The target is a DUF6968 domain-containing protein from Lysobacter.

Target sequence: MWLAERRLRRVAADGSVATVRVRIGQPRTHRDDCVCAVELDSGSGPASRHEIHGVDAWQAIVLAMGFARAMLQAQLRQGHRLLWPDDDEPYALDDLFPSAK

Starting nanobody (VHH), numbered sequentially along the chain: EVQLVESGGGVVQPGGSLRLSCAASGFTFDLDPMYWYRQAAGIERELIAYIVSDSDTYYVDSVKGRFTISRDNSENTMYLQMNSLRAEDTGLYYCARAKEGYMYGSPKASHMDHWGQGTLVTVSS

Structure prediction before any mutation:
Amino acid sequence: MWLAERRLRRVAADGSVATVRVRIGQPRTHRDDCVCAVELDSGSGPASRHEIHGVDAWQAIVLAMGFARAMLQAQLRQGHRLLWPDDDEPYALDDLFPSAK
Amino acid sequence: EVQLVESGGGVVQPGGSLRLSCAASGFTFDLDPMYWYRQAAGIERELIAYIVSDSDTYYVDSVKGRFTISRDNSENTMYLQMNSLRAEDTGLYYCARAKEGYMYGSPKASHMDHWGQGTLVTVSS
């Protein structure tokens, strides 16, 4: 079902704290392509879910990771802070999703 | 209601540049992947580029290095900067959007739910 999950602490501008889970689904064949789900669950409402289509499982996973980064980047744009789950050290998004372009 | 409106097309000489815009309304623009297609006479619409974020973009080989896709979420607008234009780039350019909650890495035109009206680019000497 889920291929991977990353747990983060999110601190809103008002100081409220939530556990955020970003999940990447197991890639699955769908007709002529492959689909990988991406979910962001903050525990306080419905999870944000997207279906990512690639030509094969490799592309679907790569695109899904990129989409997960975009979802977390949007959290930062809303004024939230993202922290490691077990300490108060902030981290840059690149620590979670290092990439070479 | 979702609306996509392209602008910025025109006539340029080979080697010239144009910047196309796609003004979007009726949906949450911020994380919706957006796509540029073009259509030359006698040919099906073909994908040119798509964008999820400024750091998450894709280009087909024929335009890579010459075209740059970008977005300004505060203005709900996507852009296509086209440099080093060639006669082969002549065609009608469309912006498009898939169904909400969907992203396609190798999209067909049938995957798009919404299209703009198109803006004409003519590259001629």

All structures and binding outcomes described here are computed, not measured.

The first step changes the binder's leucine 31 to arginine in CDR1 and serine 55 to arginine in CDR2, and predicted affinity decreases. In the starting design, Leu31 rests against the target's helical Ala70, Met71 and Ala74, while Ser55 has a backbone hydrogen bond with target Lys101. The variant cannot be placed reliably on the target. A charged side chain probably suits that nonpolar patch poorly, but either replacement could be responsible. The starting design remains the template, the best design so far, on which the next variant is built.

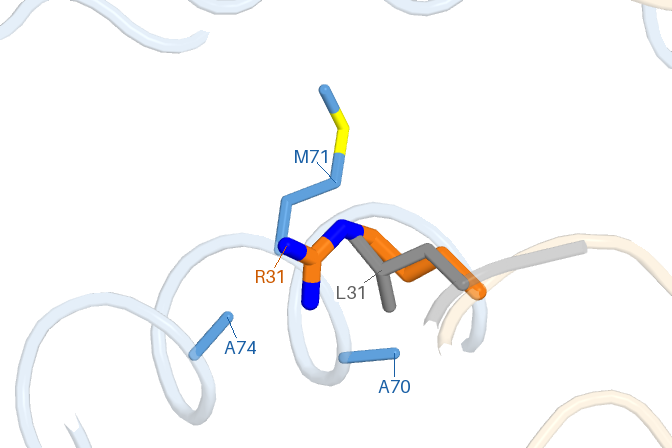
Leucine 31 to arginine, with the old side chain in gray, the new one in orange, and target Ala70, Met71 and Ala74 in blue. Only one of the repeated predictions is pictured each time, with dashes for its possible hydrogen bonds; a bond that most other predictions lack is treated as absent in the text.

Changing serine 55 to alanine and, in CDR3, glycine 101 to threonine is predicted to weaken binding. Gly101 pairs its backbone with that of Glu51 in a target strand. A branched side chain may disturb this pairing, although the variant's pose is uncertain and the alanine may also matter.

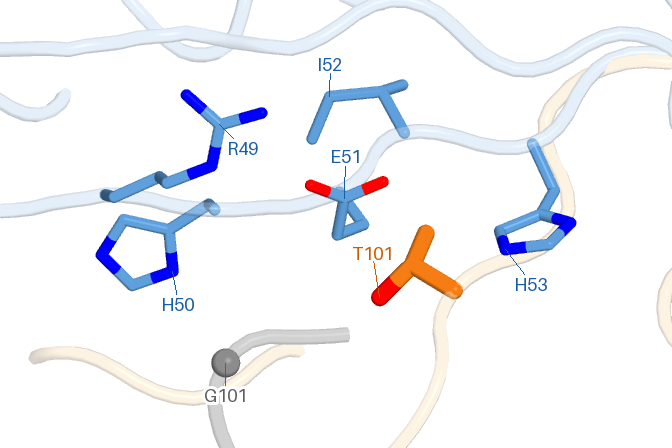
Glycine 101 to threonine, overlaid on the earlier design's pose beside target residues Arg49 through His53.

Next comes tyrosine 102 to isoleucine in CDR3, and predicted affinity increases greatly. The tyrosine lies against target Glu51, whereas the isoleucine only grazes Glu51 and His53. Further along the loop, binder Ser106 gains a hydrogen bond to target Gln59. The benefit may therefore be indirect: isoleucine favors an extended backbone and could help the loop settle along the target strand. This variant becomes the template.

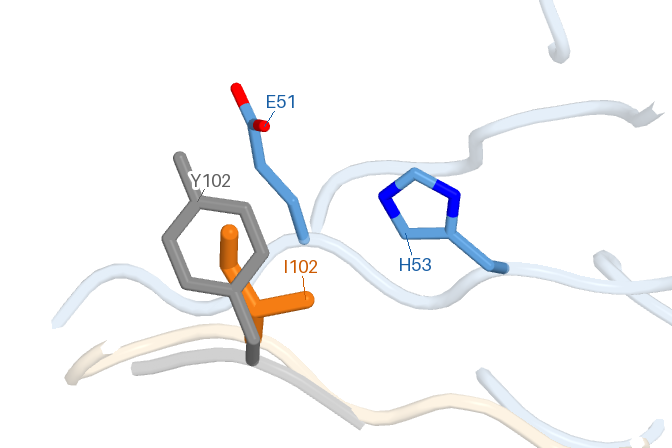
Tyrosine 102 to isoleucine, with target Glu51 and His53.

A variant combining aspartate 54 to glutamate in CDR2 with methionine 103 to phenylalanine in CDR3 is superior by the score. Neither acid at position 54 keeps a lasting contact with the target. Phe103, like the methionine, forms backbone hydrogen bonds with target Glu51 and His53 and nestles against Ile52 and Leu63. A rigid ring may fill this hydrophobic site more fully, but the unchanged contacts do not establish the cause. Both replacements enter the template.

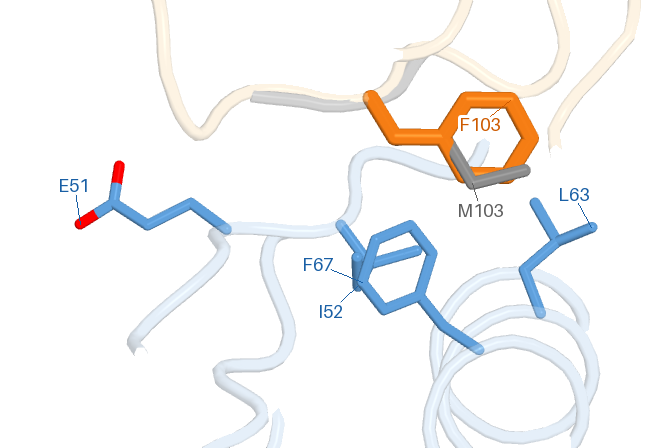
Methionine 103 to phenylalanine, with target Glu51, Ile52, Leu63 and Phe67.

Changing leucine 31 to threonine and, in CDR2, serine 53 to arginine is predicted to destabilize the complex substantially. The shorter, more polar Thr31 gives up the leucine's contact with target Ala70 and Met71. Arg53 covers those residues instead, where the serine only skims Ala70, and binder Glu54 gains packing and a salt bridge with target Arg77. Losing the leucine's nonpolar fit, crowding position 53, or both may outweigh these additions.

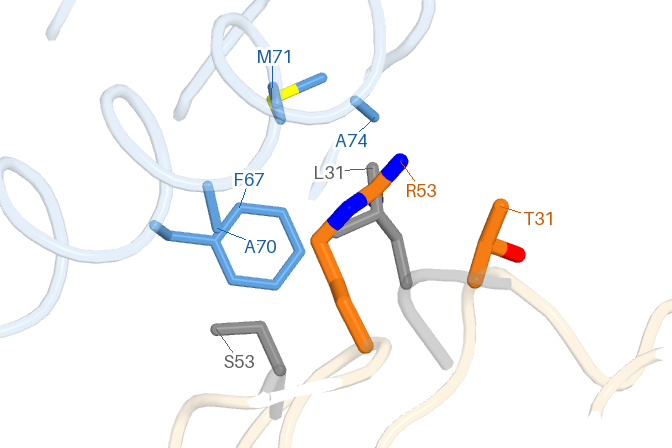
Serine 53 to arginine and leucine 31 to threonine, with target Phe67, Ala70, Met71 and Ala74.

The following step pairs serine 53 to tryptophan with isoleucine 102 to histidine, and the result is far inferior by the score. Both original residues touch the target only lightly. Trp53 now leans on target Phe67 and Ala70, while His102 lies against target Glu51 and His53 and hydrogen bonds to the latter. These added contacts do not explain the decline. It would fit a preference for isoleucine over a ring at 102, but the tryptophan's bulk is also a candidate.

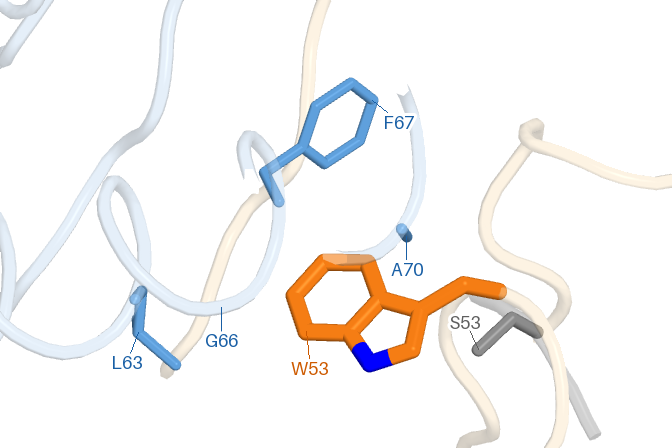
Serine 53 to tryptophan, with target Leu63, Gly66, Phe67 and Ala70.

With the single replacement of phenylalanine 103 to asparagine, predicted affinity decreases. Asn103 preserves the backbone pairing and the contact with target Ile52, but no longer reaches Leu63. Binder Leu31 picks up a contact with target Phe67, which does not make up the difference. The shorter side chain probably leaves the hydrophobic site between strand and helix partly empty.

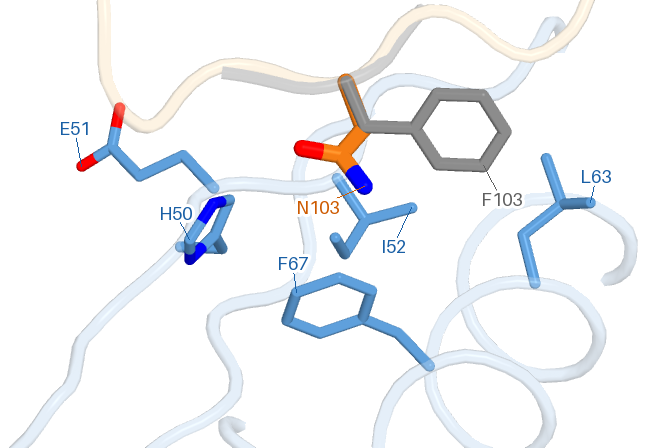
Phenylalanine 103 to asparagine, with target Glu51, Ile52, Leu63 and Phe67.

Changing glycine 105 to glutamine in CDR3 is predicted to weaken binding greatly. Gly105 makes a main-chain hydrogen bond with the backbone of target His53, and the variant has no dependable bound arrangement. The loop may need glycine here, either to approach the strand closely or to adopt backbone angles that other residues disfavor.

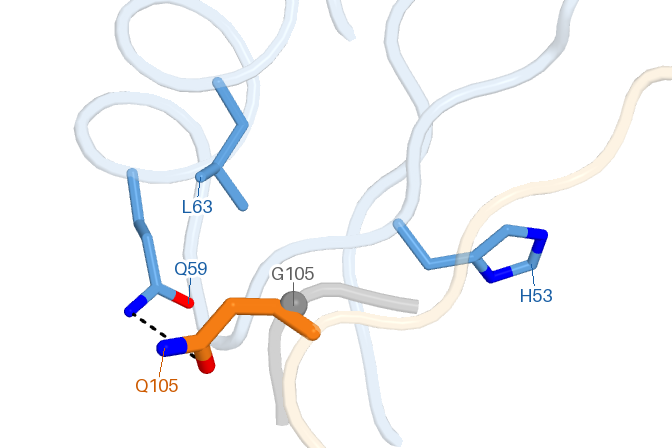
Glycine 105 to glutamine, with target His53, Gln59 and Leu63.

Serine 55 to tryptophan together with phenylalanine 103 to valine is markedly inferior by the score. Trp55 settles against target Gln73, where the serine only brushes Arg69 and Gln73. Val103 retains the backbone pairing and the contact with target Ile52, but trades Leu63 for Phe67. The loss of Leu63 recalls the asparagine variant, though this step cannot separate the two replacements.

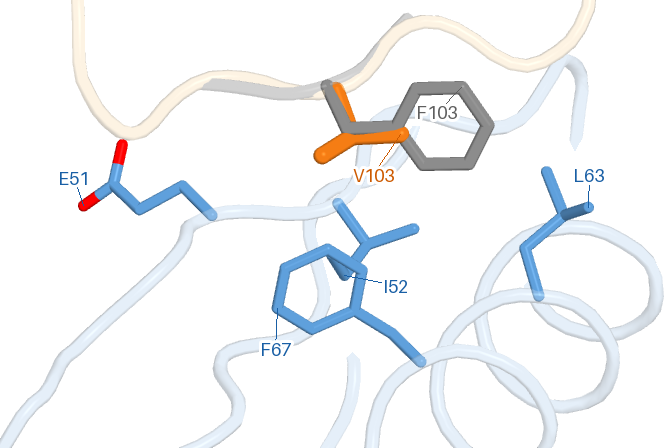
Phenylalanine 103 to valine, with target Glu51, Ile52, Leu63 and Phe67.

Within CDR2, the next step changes valine 52 to phenylalanine and serine 53 to aspartate, and predicted affinity decreases sharply. Val52 sits on target Phe67, and the larger ring extends over Gly66 and Ala70 as well. Asp53 keeps the serine's marginal contact with target Ala70 and approaches Arg77 without forming a salt bridge. The ring may crowd the helix, or the carboxylate may lose water without gaining a partner.

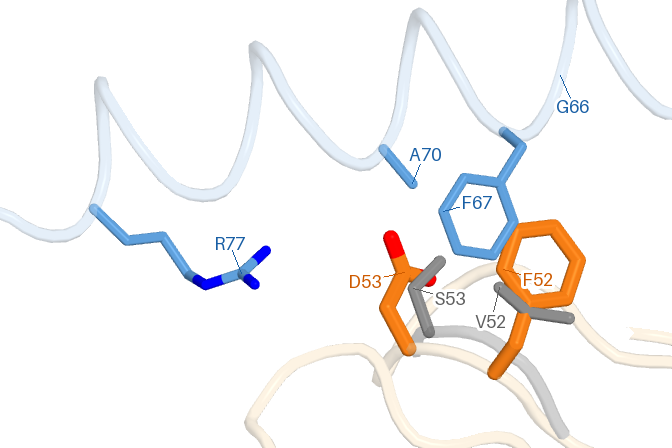
Valine 52 to phenylalanine and serine 53 to aspartate, with target Gly66, Phe67, Ala70 and Arg77.

Combining serine 55 to glutamate with phenylalanine 103 to valine is predicted to destabilize the complex considerably. Glu55 replaces the serine's faint contacts with a salt bridge to target Arg77, while Val103 again exchanges target Leu63 for Phe67. Two chemically different residues at 55 thus give a similar outcome, which casts suspicion on the shared valine.

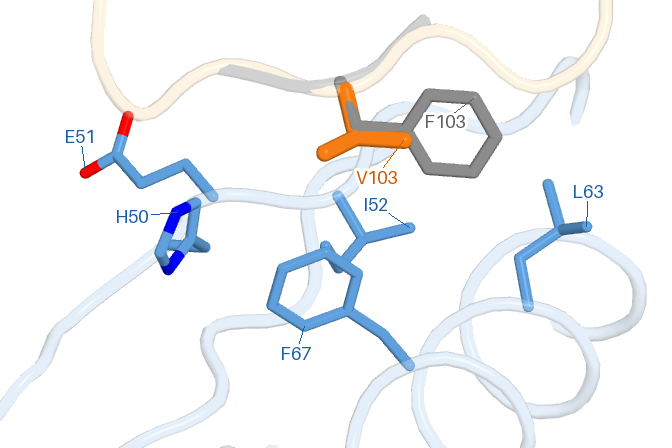
Phenylalanine 103 to valine, with target His50, Glu51, Ile52, Leu63 and Phe67.

Phenylalanine 103 to valine on its own is far inferior by the score, so this replacement suffices for a large loss. The backbone bonds and the contact with target Ile52 persist, and Phe67 again takes the place of Leu63. Since valine fares worse than polar asparagine, hydrophobicity alone cannot be what the site requires. Reach toward Leu63 probably matters, and branching close to the backbone may carry a further cost.

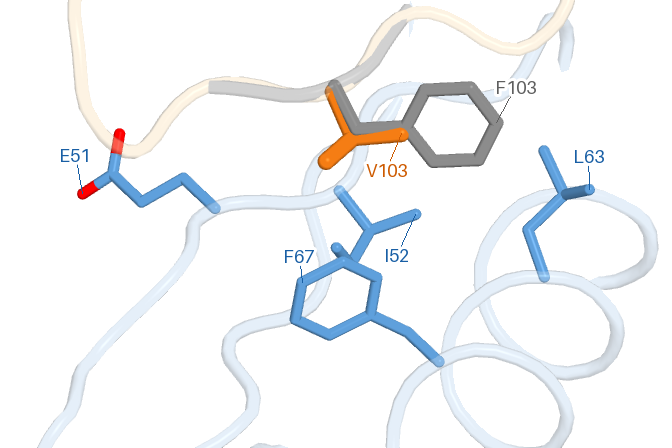
Phenylalanine 103 to valine, beside target Glu51, Ile52, Leu63 and Phe67.

In CDR1, proline 33 to aspartate is predicted to weaken binding severely. Pro33 has only a glancing contact with target Phe67 in the template, and the variant's position on the target is unresolved. So small a contact hardly accounts for the result. Proline may hold the loop in shape, or a charge may be unwelcome beside the aromatic ring.

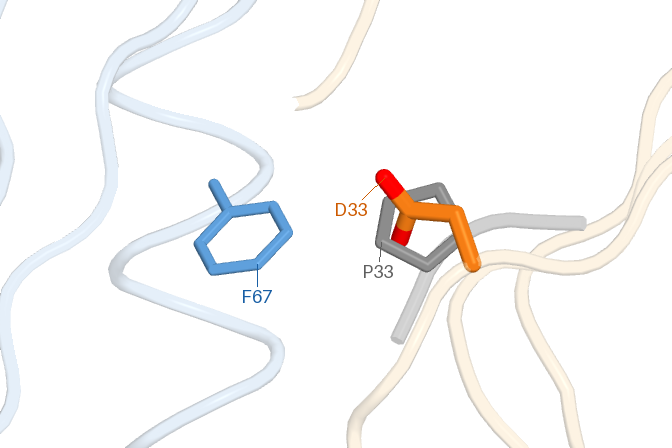
Proline 33 to aspartate, with target Phe67.

Changing aspartate 56 to phenylalanine in CDR2 and lysine 99 to proline in CDR3 is predicted to strengthen binding. Asp56 scarcely reaches target Gly66, whereas Phe56 lies across Leu63, Gly66 and Phe67. Binder Phe103 also gains contact with target Phe67. A glycine in a helix leaves a shallow hollow, which plausibly suits a flat ring. Neither residue at 99 engages the target consistently, but proline could stiffen the loop, so the credit cannot be assigned. The template takes both replacements.

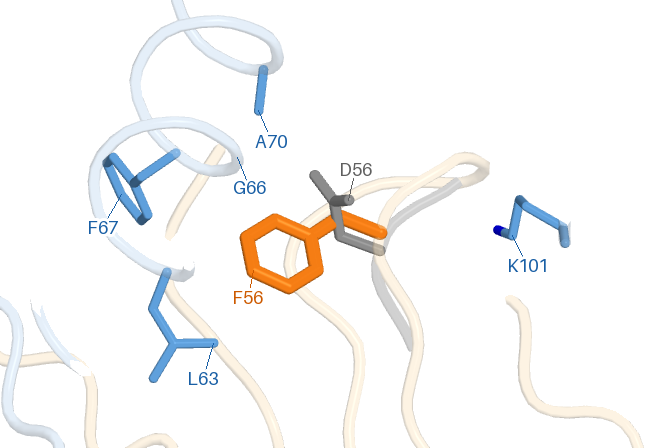
Aspartate 56 to phenylalanine, with target Leu63, Gly66, Phe67, Ala70 and Lys101.

Serine 55 to glycine leaves predicted affinity essentially unchanged. In the current template Ser55 hydrogen bonds to target Arg69, while the glycine makes no persistent contact. That bond apparently contributes little, perhaps because water can satisfy both partners. The template keeps its serine.

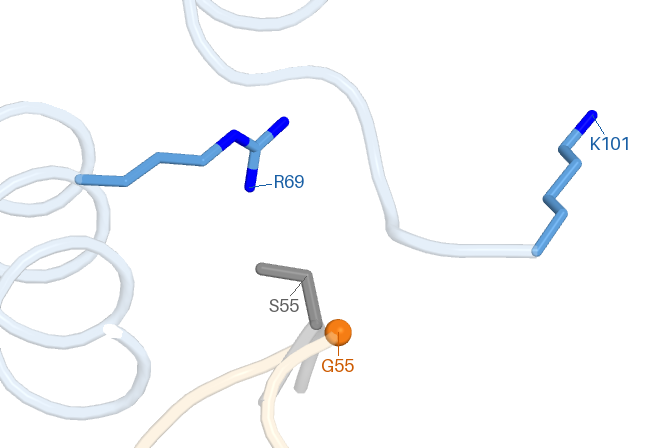
Serine 55 to glycine, with target Arg69 and Lys101.

Valine 52 to methionine with glutamate 54 to glutamine is inferior by the score. Met52 keeps the contact with target Phe67 and adds Ala70, but binder Phe56 loses its hold on Phe67. Gln54 gives up the glutamate's slight contact with target Arg77. The longer methionine may displace the neighboring ring, and removing a negative charge near Arg77 may also contribute. Neither replacement is kept.

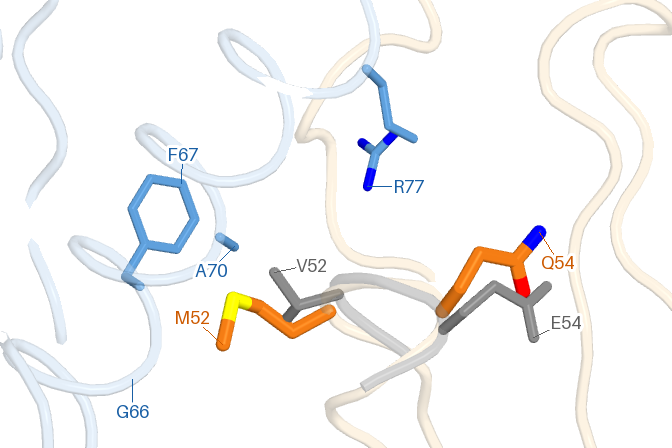
Valine 52 to methionine and glutamate 54 to glutamine, with target Gly66, Phe67, Ala70 and Arg77.

The best design overall is the template carrying aspartate 54 to glutamate, aspartate 56 to phenylalanine, lysine 99 to proline, tyrosine 102 to isoleucine and methionine 103 to phenylalanine. It is far superior to the starting design by the score, and its interface is predicted with confidence.

Final sequence: EVQLVESGGGVVQPGGSLRLSCAASGFTFDLDPMYWYRQAAGIERELIAYIVSESFTYYVDSVKGRFTISRDNSENTMYLQMNSLRAEDTGLYYCARAPEGIFYGSPKASHMDHWGQGTLVTVSS

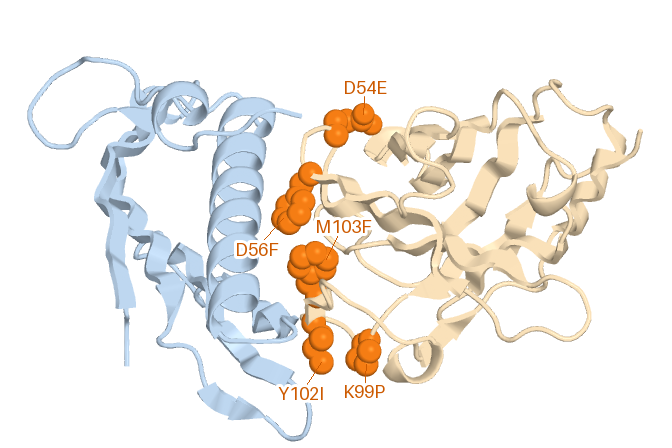
The whole final complex, with the target in pale blue, the binder in pale orange, and side chains that differ from the start as orange spheres.

The predictions favor a binder that pairs its CDR3 backbone with the target strand at Glu51 and His53 and covers the adjacent helix with nonpolar side chains. Binder Gly101, Phe103 and Gly105 supply the pairing, supported by Tyr104 against target His53 and Ser106 bonded to target Gln59. Glycine is preferred at 105 and possibly at 101, and isoleucine is preferred to tyrosine at 102. Position 103 calls for a large hydrophobic side chain that spans target Ile52 and Leu63.

Along the helix, the favored arrangement places binder Leu31 on target Ala70 and Met71, a compact valine at 52 on Phe67, and an aromatic ring at 56 over Leu63, Gly66 and Phe67. Binder position 55 accepts serine or glycine. The predictions argue most directly against short side chains at 103, glutamine at 105 and aspartate in place of Pro33. Polar residues at 31, larger residues at 52, and bulky or charged residues at 53 also look unfavorable, though that evidence comes only from paired replacements. Added salt bridges to target Arg77 do not rescue variants that give up this nonpolar packing.